A glycine in a strand of the target, an EfeO-type cupredoxin-like domain-containing protein from Actinomycetes, leaves its backbone open to hydrogen bonds from a nanobody. Around it lie glutamates, arginines and several hydrophobic side chains.

Target sequence: MTLRMSQPMAAALLAAGALAALTGCAEKSQSGDSKSGAIAVEATDDACKLSRTSAKAGPIAFKVSNQGSKITEFYLYGPDRKVVSEVEGIGPGTSRTMSVKVSEPGAYATACKPGMVGDGIRGKFTVTAKQHG

Starting nanobody: QVQLVESGGGLVQPGGSLRLSCAASGFTISSYAMTWVRQAPGKGPEWIATIYKYGDTDYADSTKGRFTISRDNAKNTLYLQMTSLKPEDTALYYCARMMHGSFKEESVAYRGPGTQVTVSS

Predicted starting complex, target first:
């Protein structure tokens, strides 16, 4: 009567190293470094993408990578709309880190300014109170 | 007043060398990132090199290894040493200092009028 030699070789599927391979590939595009908690900023000629749009008050680092074709700069503006910190002169294909100490929680803003003109590509950035005071 | 004045351009044969100067007044060049930019006719501006406040440098791929940015802080002067010049290096070259932009909606770079470099047989 009927021969059913099912091969329960499902165990081989768990070794589908998709996890390992994907983890290897995942970090290739994430230049955002969690070693120091630096926020990655991917700047182009028409975009200014942050890996995070919030941070706790205290030391904050932005790693600005210029992936566009124009020289750029990066700004952090306070709730009072004054410049808190900036880096400038970032050529295409290069990166710079902006380190800043931010003591006041509130609604901040970021901007990338490709081409050294205009008011830039702006984004919201929220600073929250320190957890441990 | 902030002023930048470039000099040292001219006509040079392929494979030749030039040194451009950018004399700065009204500010201390070592307090800012300073850049060289070139613009060929009918093209947009092309970033060449930046020297940062602490003297570290970055270069565009098109000129890396052939061009060297430097400064003399005592003379408040920025330089671009160009070697192995090619016809495609023909352009107006100018130096720039970035202005710290406010949230008020505009940024302005201080630039000089530029110096012409022509690479031709």
């Amino acid at each position: 009567m009927t021969l059913r030699m099912s091969q329960p070789m499902a165990a081989a599927l768990l070794a589908a190293g998709a996890l390992a391979a994907l983890t290897g590939c995942a970090e290739k595009s994430q230049s955002g470094d969690s070693k120091s908690g630096a926020i990655a900023v991917e700047a182009t000629d028409d975009a200014c993408k942050l890996s995070r749009t919030s941070a706790k008050a205290g030391p904050i680092a932005f790693k600005v990578s210029n992936q566009g074709s124009k020289i750029t700069e990066f700004y952090l503006y306070g709730p009072d709309r004054k410049v808190v910190s900036e880096v400038e002169g970032i050529g295409p294909g290069t990166s710079r880190t902006m380190s800043v100490k931010v003591s006041e929680p509130g609604a901040y803003a970021t901007a990338c300014k490709p081409g050294m003109v205009g008011d830039g590509i702006r984004g919201k950035f929220t600073v929250t109170a320190k957890q441990h005071g | 007043q902030v002023q930048l004045v470039e000099s040292g351009g001219g006509l040079v044969q392929p494979g030749g060398s030039l040194r451009l100067s950018c004399a700065a007044s009204g500010f201390t060049i070592s307090s800012y990132a300073m850049t060289w930019v070139r613009q060929a006719p009918g093209k947009g501006p092309e970033w060449i090199a930046t020297i940062y406040k602490y003297g570290d440098t970055d270069y565009a791929d098109s000129t890396k290894g052939r061009f060297t940015i430097s400064r003399d802080n005592a003379k408040n002067t920025l330089y671009l040493q160009m070697t192995s010049l090619k016809p495609e290096d023909t352009a107006l070259y100018y130096c720039a200092r970035m202005m710290h932009g406010s949230f008020k909606e505009e940024s302005v770079a201080y630039r000089g009028p530029g110096t012409q470099v022509t690479v031709s047989s």

All structures and binding effects here are computed predictions, not measurements. Residues are numbered sequentially along each chain, without an antibody scheme. Each design makes substitutions in the incumbent, the best nanobody so far.

## Design 1

M98->R, H100->P and F103->Y alter CDR3. M98 lies against the target's E73, E88 and M116, H100 hydrogen-bonds to its E86, and F103 touches its Y77, R81, A109 and R122. The design ranks lower. No reliable pose emerges, so contacts cannot explain why.

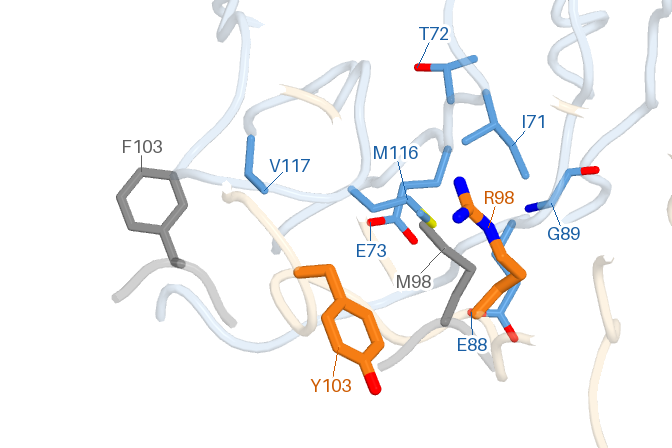
F103->Y and M98->R overlaid on the incumbent's pose near target E73, E88 and M116, with old side chains gray, new ones orange and target residues blue. Only one of the repeated predictions is pictured each time, with dashes for its possible hydrogen bonds; only those that persist from model to model count as bonds in the text.

## Design 2

M99->D changes a CDR3 residue whose backbone hydrogen-bonds to target Y75. The ranking is essentially unchanged, and the incumbent stays. D99 only grazes target E73, Y75 and E88, while small packing gains and losses elsewhere may cancel out.

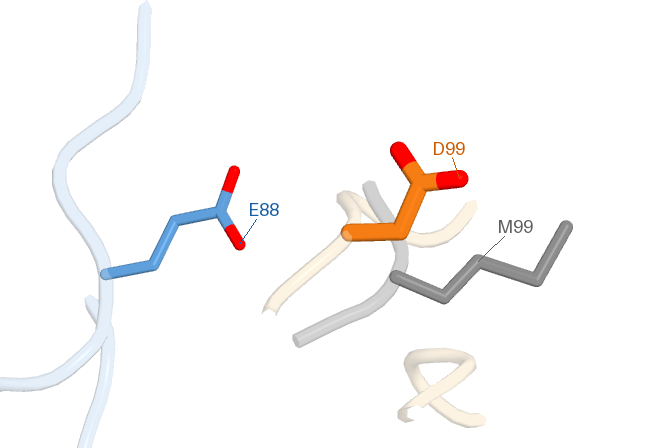
M99->D beside target E88.

## Design 3

Y54->D replaces a CDR2 tyrosine with no steady target contact. The modelled interface improves greatly, making this the incumbent. The pose shifts, and D54 forms a salt bridge with target R96, already paired with binder D56. An arginine can engage several carboxylates, so the gain probably comes from matching its charge more fully.

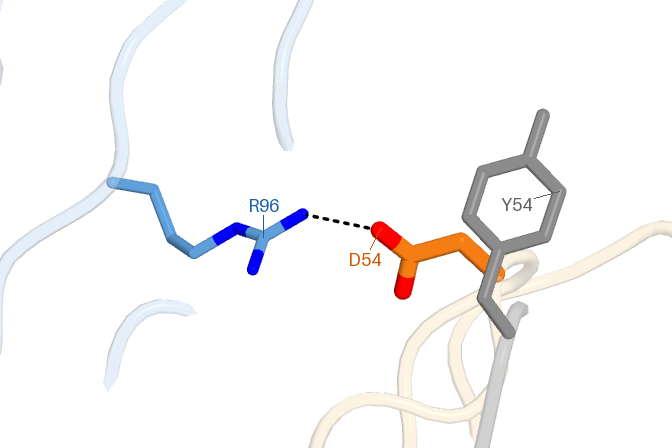
Y54->D beside target R96.

## Design 4

M98->F and F103->L change hydrophobic residues in CDR3. M98 now touches target I71, E88, G89 and M116, and F103 meets target Y77, R81 and R122. The design ranks higher, and both substitutions carry forward.

F98 rests on target I71, E88 and M116, where a rigid ring may fit better than a flexible chain. L103 keeps the old partners and adds a backbone hydrogen bond with target R81. Neither substitution can be credited alone.

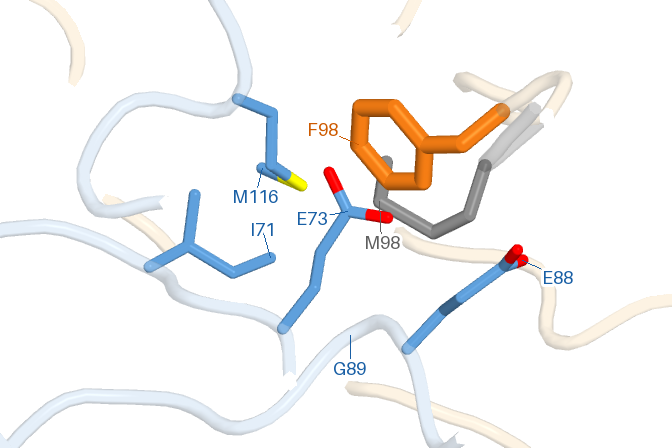
M98->F among target I71, E73, E88, G89 and M116.

## Design 5

D56->N and D58->L neutralize acids in CDR2, where D56 pairs with target R96 and D58 touches target T94. This is predicted to diminish binding sharply. L58 contacts target I90 and T94, but N56 only brushes the arginine. The lost salt bridge likely outweighs the added packing.

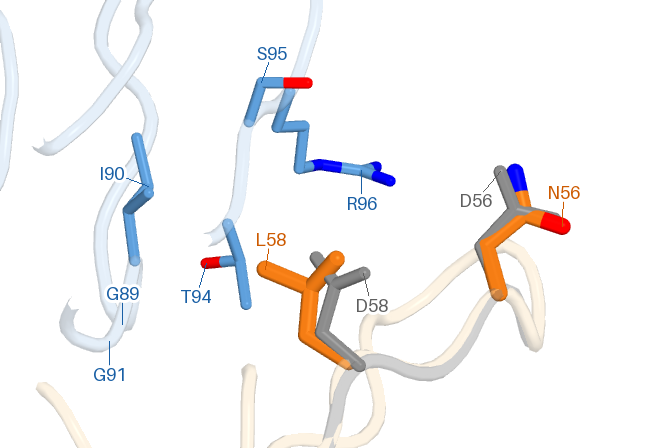
D56->N and D58->L near target I90, T94 and R96, with the incumbent overlaid on the new pose.

## Design 6

T50->Q, L103->R and K104->W come together. T50 hydrogen-bonds to the backbone of target G89, L103 lies against target Y77, R81 and R122, and K104 sits near the like charge of R81. The design ranks far worse and has no dependable pose. Glutamine may be too long for the backbone contact, and the target arginines may repel R103.

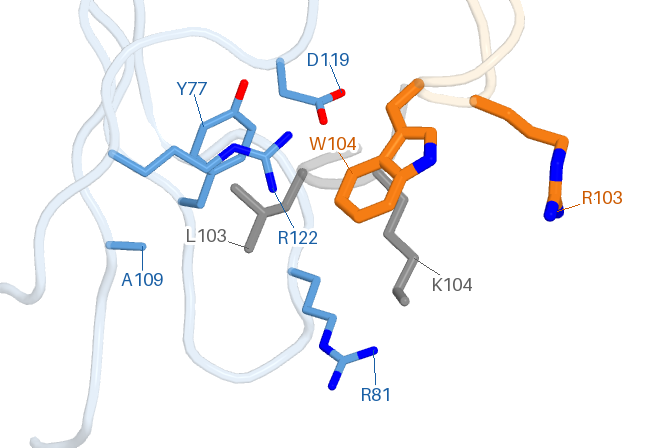
L103->R and K104->W overlaid on the incumbent's pose near target Y77, R81 and R122.

## Design 7

D58->E, F98->Y and E106->R are combined. D58 touches target T94, F98 covers target I71, E88 and M116, and E106 rests on target G118 near D119. The modelled interface deteriorates markedly.

E58 and R106 retain their packing partners, but Y98 keeps only target M116. Its hydroxyl may suit this partly hydrophobic patch poorly, though the other substitutions could contribute.

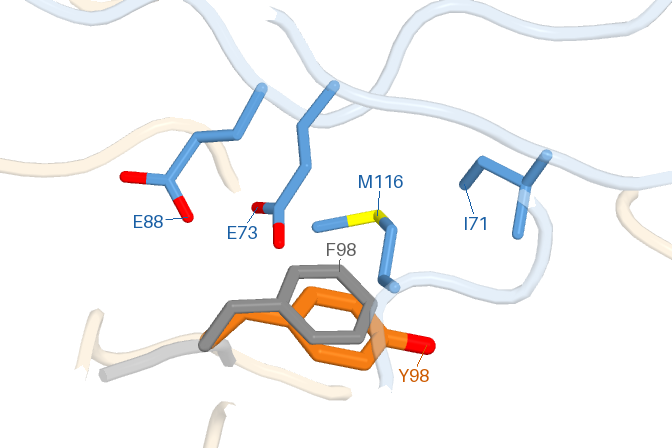
F98->Y among target I71, E73, E88 and M116.

## Design 8

H100->R replaces a histidine that touches target E86 and hydrogen-bonds to target E88. The substitution is computed to be unfavorable. R100 forms a salt bridge with E86 but loses the bond to E88, suggesting that a new charge pair need not repay a lost polar contact.

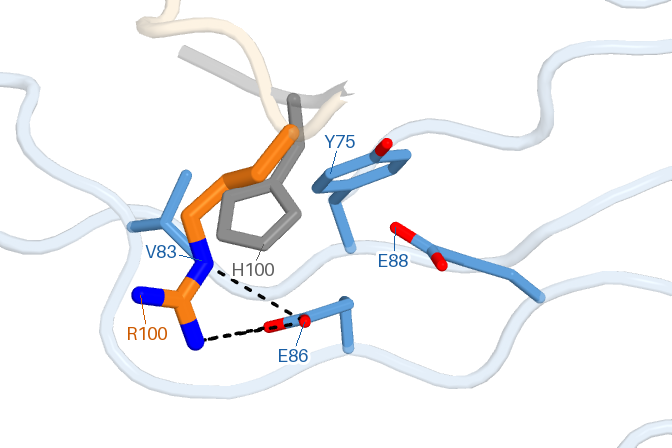
H100->R near target V83, E86 and E88.

## Design 9

F98->I puts a branched side chain where the ring meets target I71, E88 and M116. It ranks lower. I98 touches target E73 and M116 but gives up I71 and E88, probably because it is too short to span the patch.

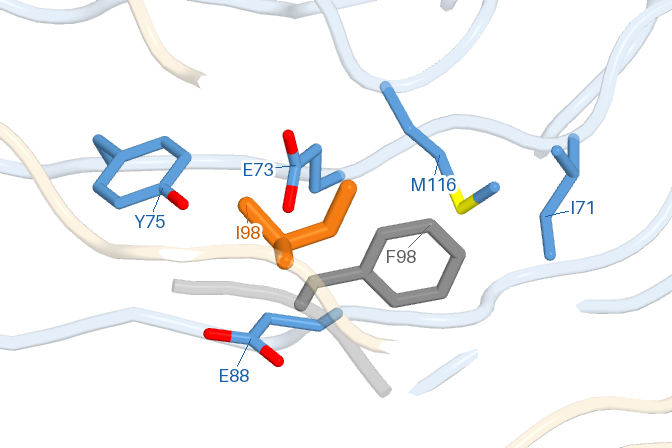
F98->I among target I71, E73, E88 and M116.

## Design 10

F98->V shrinks the residue on that same patch, while H100->W enlarges the one beside target E86 and E88. The pair is predicted to diminish binding greatly. The pose is uncertain, but valine plausibly underfills the patch, and tryptophan may crowd the glutamates.

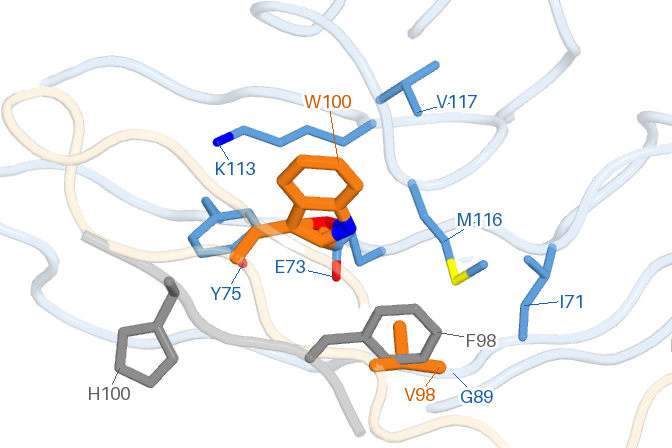
F98->V and H100->W near target I71, E73, Y75 and M116.

## Design 11

A33->R, Y52->E and E106->S span the CDRs, at residues touching target E88, R96 and G118, respectively. The design ranks far lower and cannot be placed with confidence. R33 and E52 both look complementary in charge, so the cause is unclear, though arginine may not fit where alanine sits.

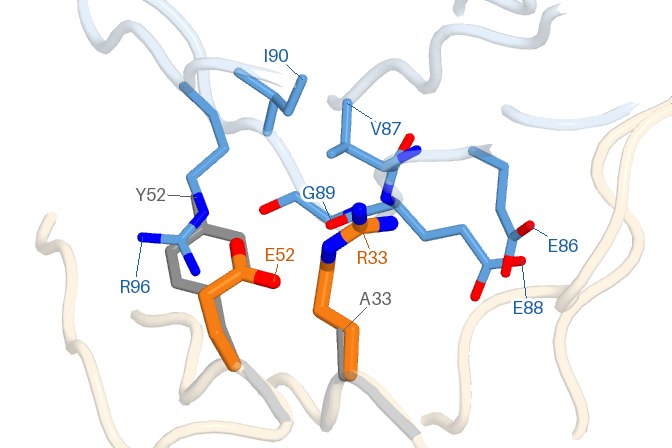
A33->R and Y52->E overlaid on the incumbent's pose near target E88, G89 and R96.

## Design 12

T50->N and D58->N introduce amides at the CDR2 contacts with target G89 and T94. The result is computed to be strongly unfavorable, with no trustworthy pose. As with glutamine earlier, asparagine may fail to reproduce threonine's close fit to the glycine backbone, although neither is tested alone.

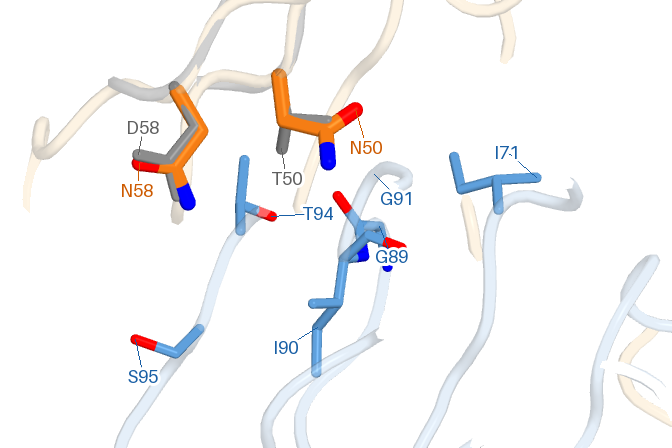
T50->N and D58->N overlaid on the incumbent's pose near target G89 and T94.

## Design 13

H100->R, K104->D and A109->P all fall in CDR3. H100 contacts target E86 and E88, K104 lies near target R81, and binder A109 has no consistent partner. The combination is predicted to boost binding greatly and becomes the incumbent.

R100 now forms salt bridges with both glutamates and touches target V83. D104 turns a likely repulsion into a salt bridge with target R81. P109 settles against target M116 and V117 and may stiffen the loop. Since H100->R alone ranks lower, the gain appears to depend on one or both of its companions.

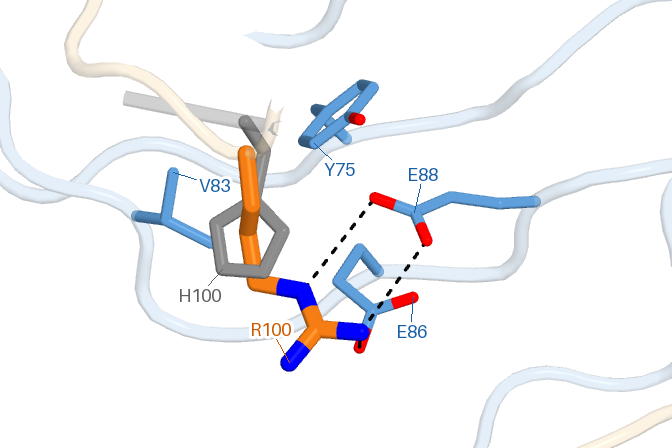
H100->R among target Y75, V83, E86 and E88.

## Design 14

G101->K, E106->K and P109->A add lysines and restore an alanine. G101 skims target Y77 and V83, E106 rests on target G118 near D119, and P109 contacts target M116 and V117. The design ranks worse.

K106 gains a salt bridge with target D119, but K101 makes little contact. Binder A109 misses target V117, and binder M99 loses its backbone bond to target Y75. Poorer seating of the loop may outweigh the new charge pair.

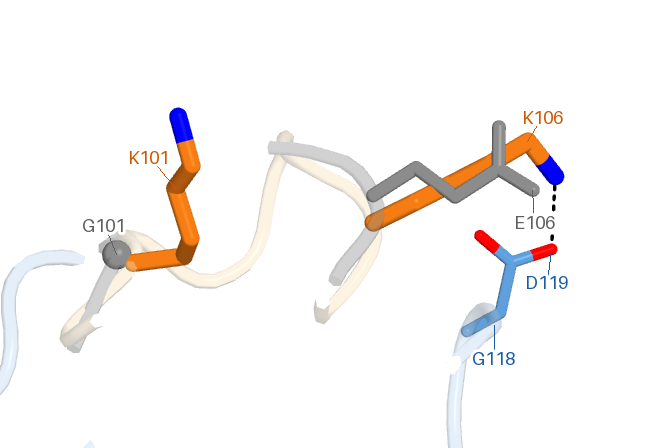
E106->K and G101->K, with target G118 and D119.

## Design 15

Y52->S, E106->W and P109->E alter CDR2 and CDR3. Y52 hydrogen-bonds to the target's G89 backbone and leans on its R96, E106 touches its G118, and P109 meets its M116 and V117. The design ranks far worse, leaving the incumbent in place. Without a reliable pose, lost tyrosine and proline packing is only a plausible explanation.

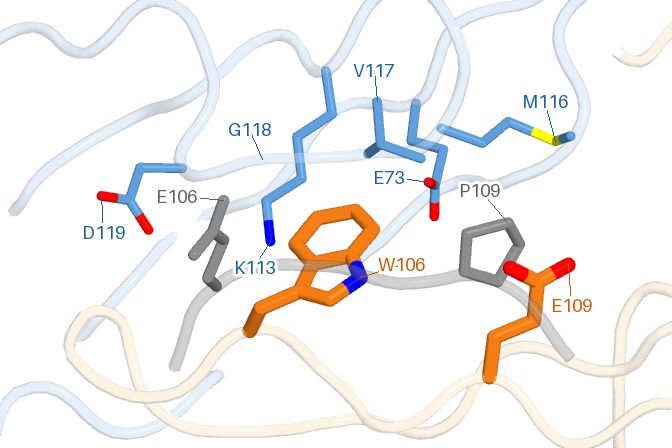
E106->W and P109->E near target M116, V117, G118 and D119.

## What the predictions favor

Design 13 is the best overall, ranking far above the start with a confidently predicted interface. It carries Y54->D, M98->F, H100->R, F103->L, K104->D and A109->P.

Final sequence: QVQLVESGGGLVQPGGSLRLSCAASGFTISSYAMTWVRQAPGKGPEWIATIYKDGDTDYADSTKGRFTISRDNAKNTLYLQMTSLKPEDTALYYCARFMRGSLDEESVPYRGPGTQVTVSS

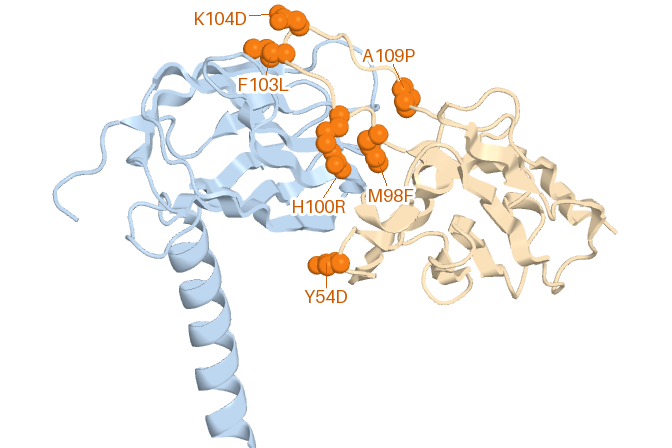
The final complex, with the target pale blue, the binder pale orange and side chains that differ from the start as orange spheres.

The predictions favor acids facing the target's arginines: binder D54 and D56 at R96, and binder D104 at R81. Of these, only the benefit of D54 is isolated. Binder K53 and R100 answer target E86, with R100 favored only alongside D104 and P109, where it also reaches target E88.

For packing, they favor phenylalanine at binder position 98 across target I71 and M116, leucine at 103 against target Y77, and proline at 109 beside target V117. Binder T50 and Y52 hold the target's G89 backbone, while framework W47 covers target I71, G91 and P92.

They disfavor small branched residues at binder position 98, along with combinations that put a polar group there, replace T50 or Y52, or neutralize D56. A new salt bridge appears to help only when the surrounding packing and polar contacts largely survive.